The binder covered one face of a β-sheet, the exposed strand along its edge and several neighbouring loops on a DUF2262 domain-containing protein from Rhodothermales. This surface mixed aromatic side chains, acidic groups and backbone available for hydrogen bonding. Every structure here was computed, and every verdict on binding came from a prediction about the interface, not a measurement.

The target sequence was: MTYAPIDHPRLGRLEYDDYRHWYAGRLGVAEPPATLYVSCDDDGPNLDAADRVVAALDRLREEAEARAVADLLDDKNGNWLGDDDADETAESFRAKMRLQSVVIEPDGGASFSFDDGDLFWGHTIMVYRAPDGTWDEADIAG

The 66-residue starting minibinder was: PTLEDLRKFYSRKTREELEAIRDLLEQAPPILVYRRNGRIVAQPDPEGRALSAEEQREVIEELLAR

The binder's first helix lay against target W80, W121 and H123. Its first strand ran beside the target's C-terminal residues, D139 to G142, while its second strand and the following loop reached across to target R20, W22 and Y37. Each design below was made from the best one so far, called the parent, and all edits were to the binder.

R49N left the modelled interaction about as strong as before. In the parent, this loop arginine formed a salt bridge with target D115 and a hydrogen bond to target T124. The shorter, neutral asparagine kept no lasting contact with the target. Such polar pairs may earn little when water can satisfy both partners nearly as well. The parent was kept.

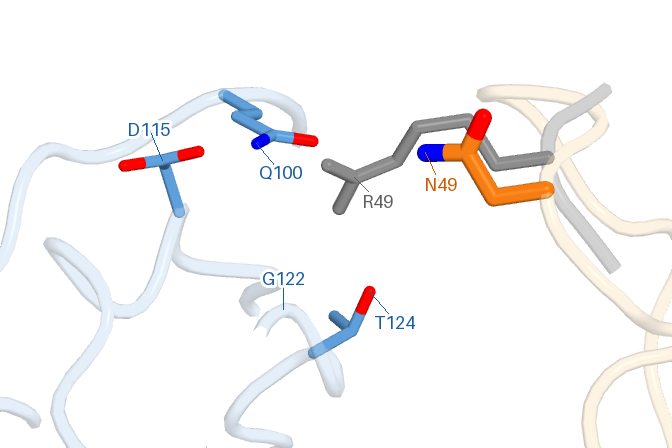
R49N is shown near target D115 and T124, with the old side chain in gray, the new one in orange and target residues in blue. Here and below, any dashes link polar atoms that lie close in one sampled model; only those that persist from model to model count as bonds in the text.

With K8D/L32A, the modelled interaction got weaker. Binder K8, in the first helix, had lain against target W80 and W121 and hydrogen-bonded to the backbone of N79, while L32, in the first strand, had touched target A141. Aspartate lacks both lysine's long carbon chain and its donor group, and alanine offers less surface than leucine. Either loss could have mattered, but the complex was too uncertain to show new contacts, and the pair was dropped.

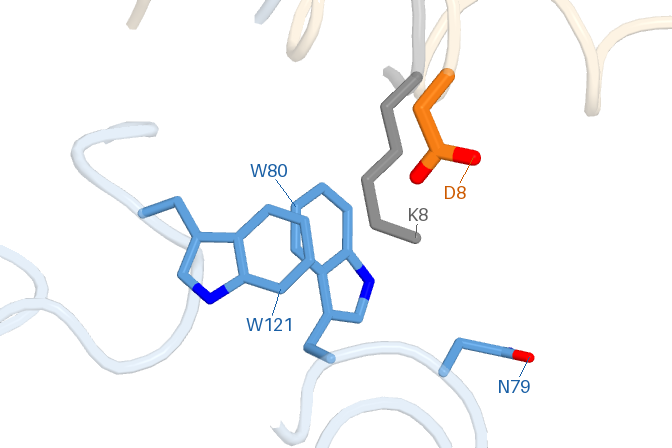
The K8D edit is shown with target N79, W80 and W121.

Y34L/E47Q weakened the modelled interaction. Binder Y34, in the first strand, had rested on target M126, D139 and A141, whereas E47, in a loop, only grazed target Y37 and Q100. Neither replacement could be placed reliably. Losing the broad aromatic ring seemed the likelier cause, although the paired edits left that unproven, and neither was retained.

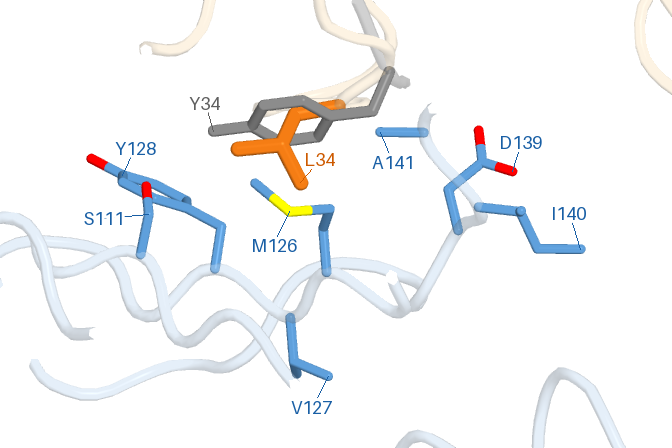
The Y34L edit is shown among target residues including M126, D139 and A141.

The modelled interaction became weaker with P46R. This loop proline had sat against the rings of target W22 and Y37, and the arginine design gave no dependable arrangement to compare with it. Proline offers a compact nonpolar surface and restrains the backbone, so a long, flexible, charged residue may have sacrificed both fit and loop shape. Proline stayed.

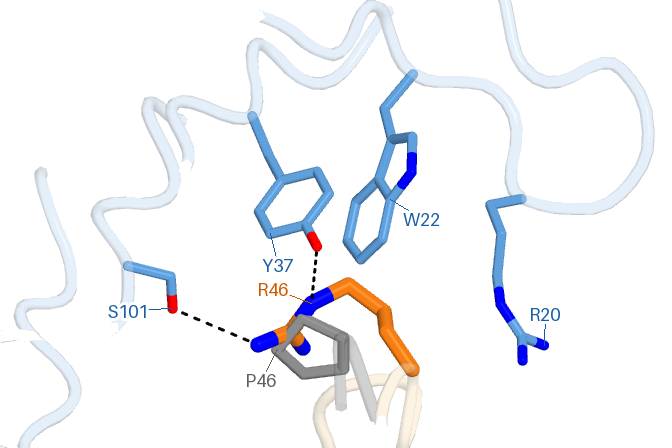
P46R is shown beside target R20, W22, Y37 and S101.

R39E made no appreciable difference to the modelled interaction. Neither residue at this position in the binder's second strand held a contact with the target, which probably explained why reversing the charge was tolerated. Elsewhere, binder R12 lost its salt bridge with target D75 and gained a hydrogen bond to the backbone of N79. The edit was not carried forward.

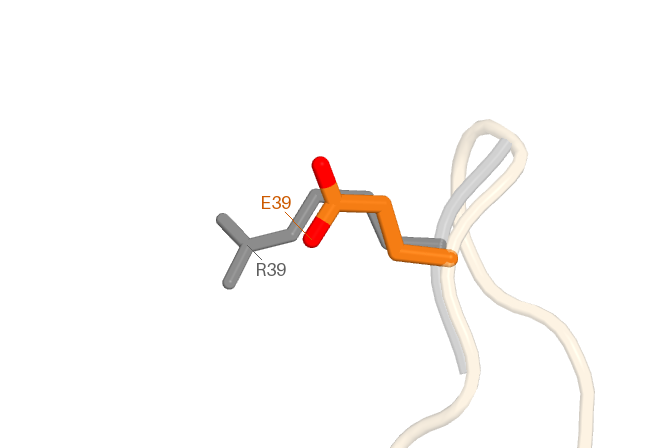
R39E is shown with no target residue close enough to be drawn.

After L32F, the modelled interaction remained at roughly the parent's strength. Leucine had touched target A141, but the position of the phenylalanine was uncertain, so no new packing could be claimed. A larger hydrophobic side chain seemed acceptable here without offering any advantage, and leucine was kept.

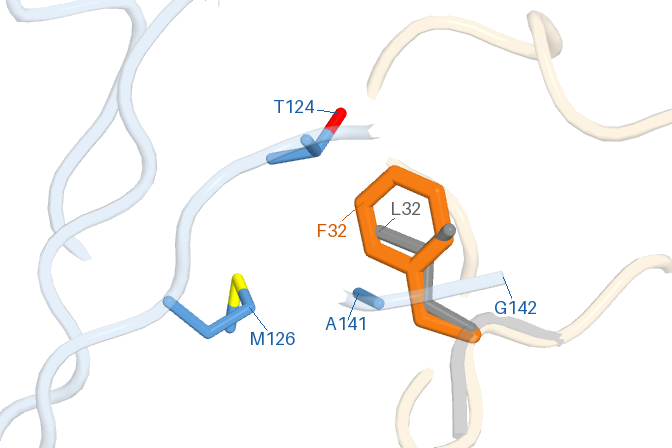
L32F is shown near target T124, M126, A141 and G142.

N37D also left the modelled interaction essentially unchanged. Binder N37, in the loop between the strands, had used its backbone to hydrogen-bond to target D136. A similarly sized side chain could plausibly preserve such a bond, although this model was too doubtful to confirm it. The parent remained in place.

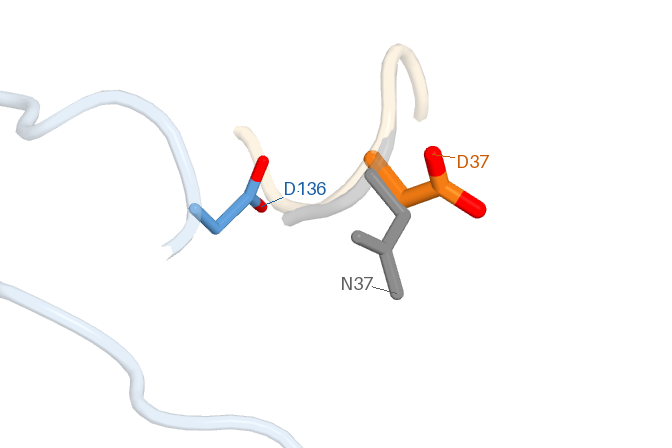
N37D is shown next to target D136.

L51P made the modelled interaction stronger. Neither leucine nor proline at this loop position made a persistent contact with the target. Elsewhere, binder L32 gained packing against target G142, and binder R12 stopped packing against target N79. These small shifts did not clearly explain the gain, though proline may have stiffened the loop in a useful shape. This design became the parent.

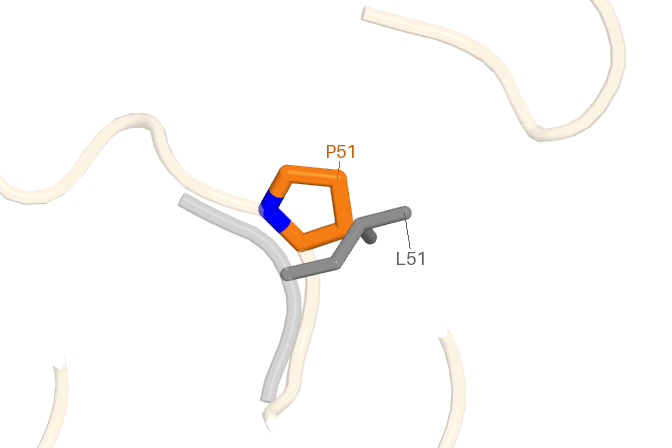
L51P is shown without target residues, as none lay near enough to draw.

Y34R produced a much weaker modelled interaction and was discarded. The tyrosine's packing on target M126, D139 and A141 gave way to a complex with no reliable geometry. Arginine might look a good partner for D139, but it would also bring a charge onto the largely nonpolar surface of M126 and A141. Together with the earlier design containing leucine here, this suggested a preference for a broad, uncharged ring.

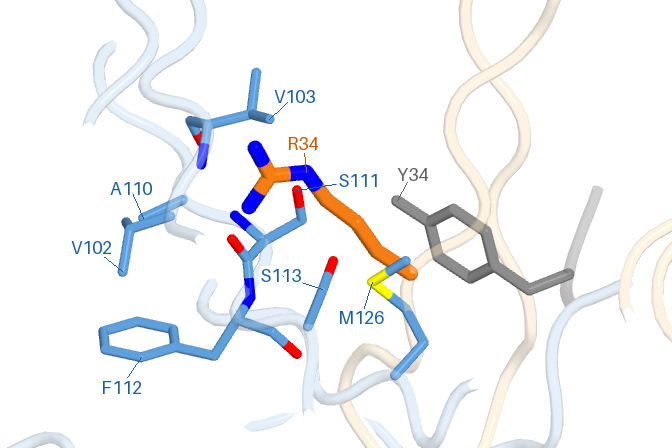
Y34R, laid onto the parent's pose, is shown with target residues including V103, S111, S113 and M126.

The modelled interaction got much weaker with D5L/V33N, so both edits were left behind. Binder D5, in the first helix, had lain against target W121, and V33, in the first strand, had shared a backbone-to-backbone hydrogen bond with target G142. The new contacts could not be established. Asparagine has the same backbone groups as valine but favors strands less, so it may have loosened that pairing. The loss could also have come from D5L.

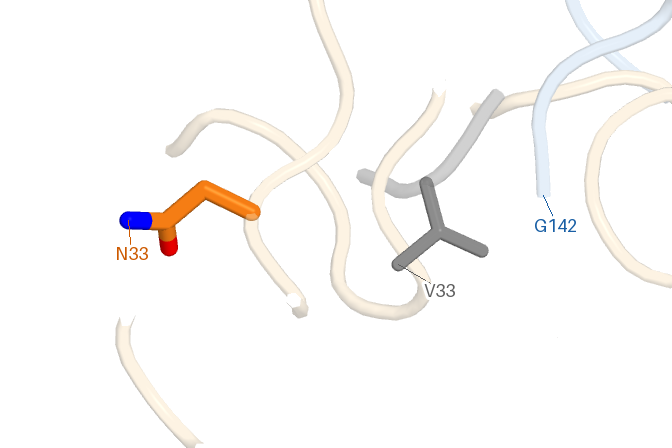
The V33N edit, laid onto the parent's pose, is shown beside target G142.

P1L gave a weaker modelled interaction. The binder's N-terminal proline had rested against target H123, and the model could not settle how the leucine version sat. Since both residues are nonpolar, the compact shape of the proline ring may have mattered more than hydrophobicity alone. The edit was set aside.

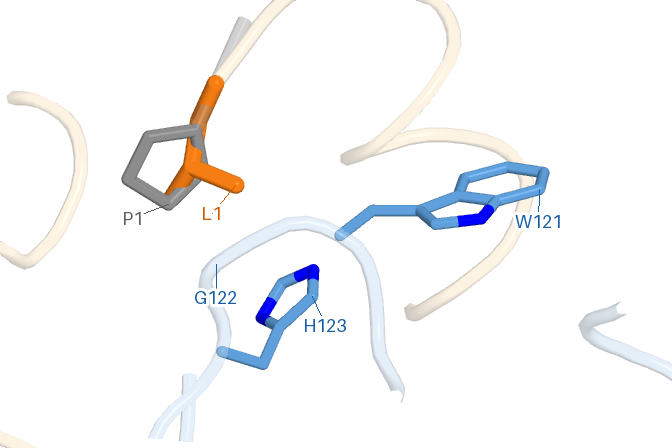
P1L is shown near target W121, G122 and H123.

Under P46F, the modelled interaction weakened, and the parent stood. Phenylalanine might have been expected to suit target W22 and Y37, where proline had packed, yet no trustworthy placement emerged. Both a charged and an aromatic replacement had now fared worse, which pointed to proline's small size or backbone restraint as the useful property.

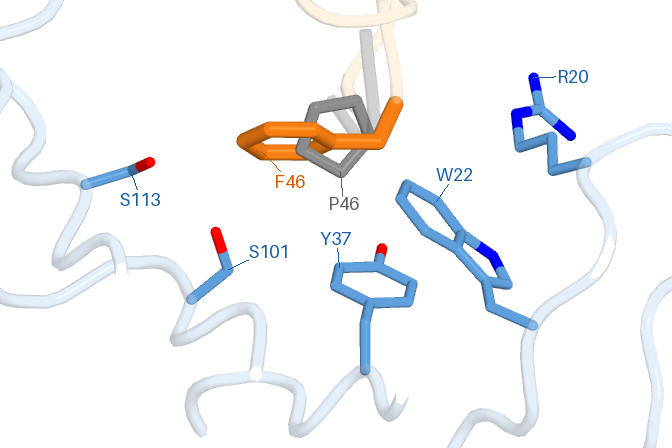
P46F is shown with target residues including R20, W22 and Y37.

N37D, tried on the parent that now carried L51P, again had little effect on the modelled interaction. This time the contacts could be read: the aspartate kept the backbone hydrogen bond to target D136, while bringing its negative charge close to that acidic residue. Any repulsion appeared small, perhaps because water screened it. The edit was not adopted.

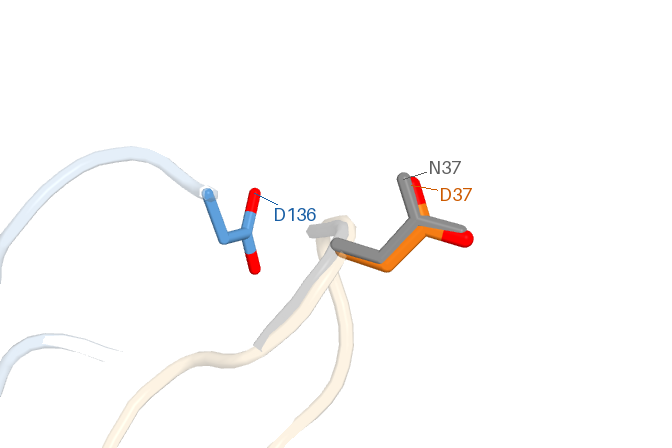
N37D is shown in this parent alongside target D136.

N37A/D45N lowered the strength of the modelled interaction. Both loop residues had made hydrogen bonds involving backbone, binder N37 with target D136 and binder D45 with target R20, and the edited complex was too uncertain to show whether these survived. Asparagine and aspartate often help hold turns in shape, so either edit might have disturbed a loop. Their effects could not be separated, and both were dropped.

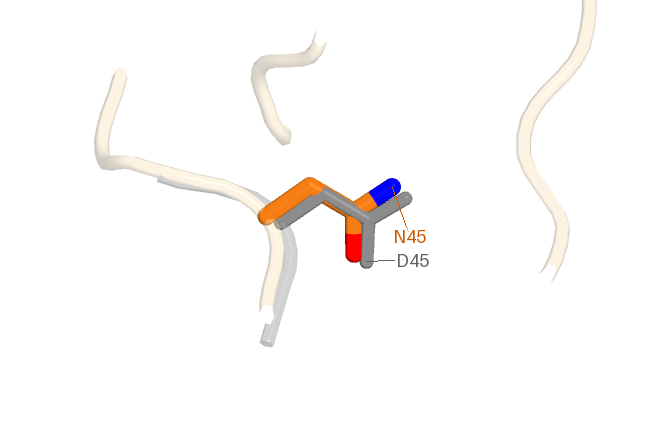
The D45N edit is shown with no target residue within drawing range.

R36Y left the modelled interaction far weaker. In the binder's first strand, R36 had formed a salt bridge with target E105 while lying against Y128. No credible arrangement was found for the tyrosine, which could offer a ring for packing but no positive charge. This site probably needed arginine's combination of reach, flat surface and charge, and R36 was retained.

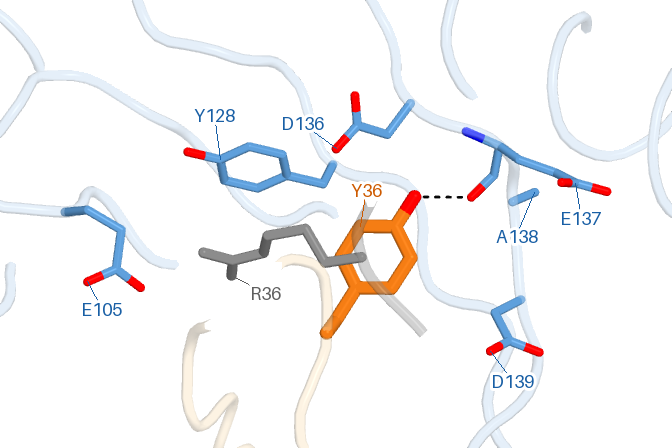
R36Y is shown among target residues including E105, Y128 and D139.

With R12A/P30I, the modelled interaction grew stronger. Alanine in the first helix gave up the arginine's salt bridge with target D75 and its packing on W80. Isoleucine, in the loop before the first strand, reached target Y19, where proline had made no regular contact. Binder P46 also gained a backbone hydrogen bond to target R20. The new packing may have helped, as may alanine's preference for helices, but neither edit was tested alone. Both passed into the new parent.

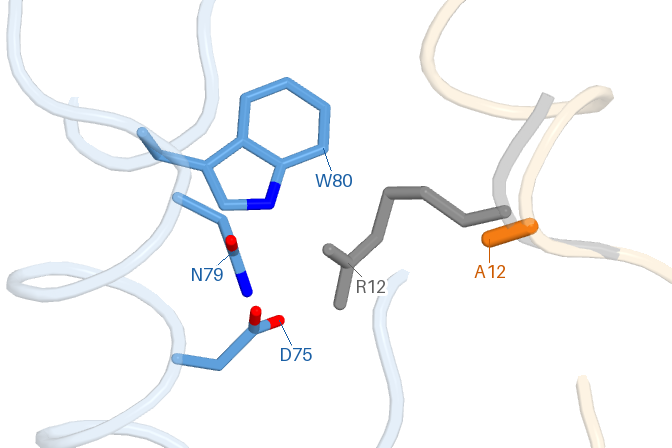
The R12A edit is shown near target D75, N79 and W80.

A large weakening of the modelled interaction followed R35Y. In the parent, binder R35 held target D139 through a backbone hydrogen bond and a salt bridge. Tyrosine could in principle keep the former but not the latter, and its actual contacts were unresolved. As at position 36, a positive side chain seemed to suit this acidic stretch of the target, so arginine stayed.

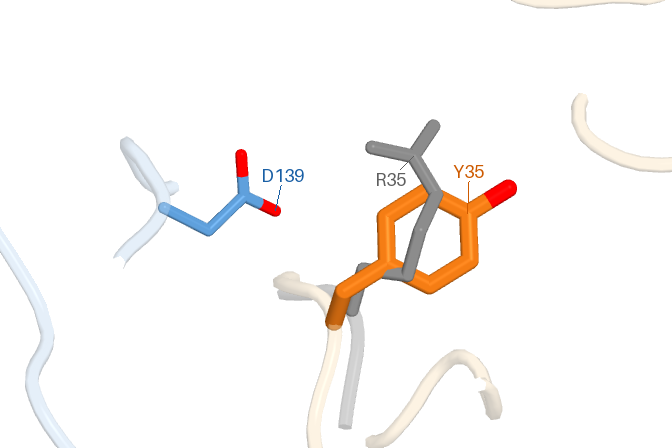
R35Y is shown beside target D139.

P44L made the modelled interaction much weaker and was not kept. This proline in the binder's second strand had nestled against target R20 and W22, while the leucine design could not be positioned with confidence. Leucine projects farther and frees the backbone, either of which could have spoiled a close fit against the tryptophan.

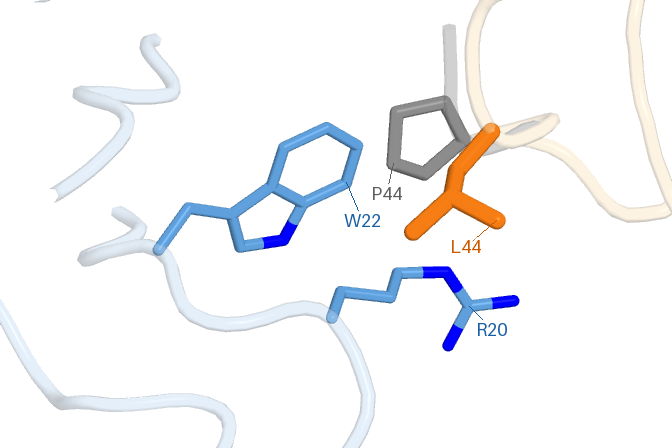
P44L is shown with target R20 and W22.

L6K made the modelled interaction much stronger. Leucine at this position in the first helix had no stable contact with the target, whereas lysine lay against target H123. Binder P1 also gained packing on target G122, while the I30 contact with target Y19 and the P46 hydrogen bond to target R20 disappeared. Lysine's longer chain may have helped seat the helix, and its charge may have suited the acidic target, although no salt bridge was seen for it. The edit was carried forward.

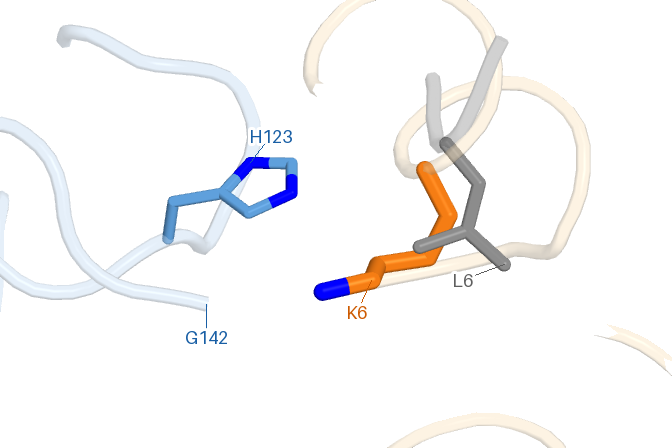
L6K is shown near target H123 and G142.

The best design overall carried L6K/R12A/P30I/L51P. Its modelled interaction was far stronger than that of the starting binder, and its interface was predicted with confidence.

Its sequence was: PTLEDKRKFYSAKTREELEAIRDLLEQAPIILVYRRNGRIVAQPDPEGRAPSAEEQREVIEELLAR

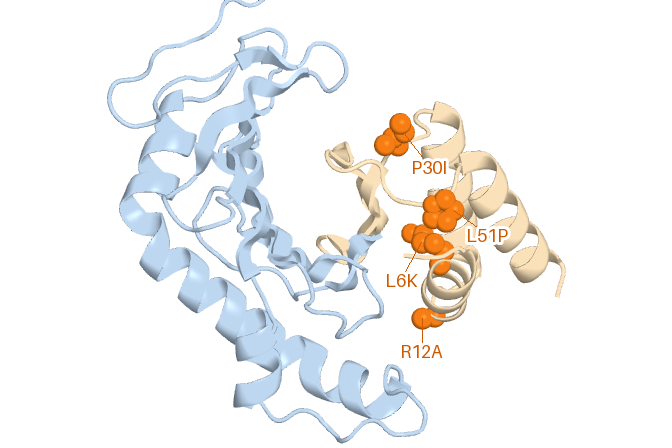
The whole final complex is shown with the target in pale blue, the binder in pale orange and the side chains that differ from the start as orange spheres.

For this target, the predictions favored a binder strand paired with the C-terminal edge, with V33 bonded to target G142, an aromatic Y34 over target M126 and A141, and positive R35 and R36 facing target D139 and E105. They favored compact prolines at binder positions 44 and 46 against target W22, and proline at position 51, away from the interface. At the binder's N-terminal end, they favored P1 and K6 against target H123. F9 packed there too but was never varied, and K8, lying on target W80 and W121, was changed only as part of a pair.

The predictions argued against replacing the interface prolines with larger residues, putting arginine at position 34, or trading either arginine at 35 and 36 for tyrosine. The salt bridges from binder R12 and R49 appeared dispensable, while L32F, N37D and R39E were tolerated without predicted benefit.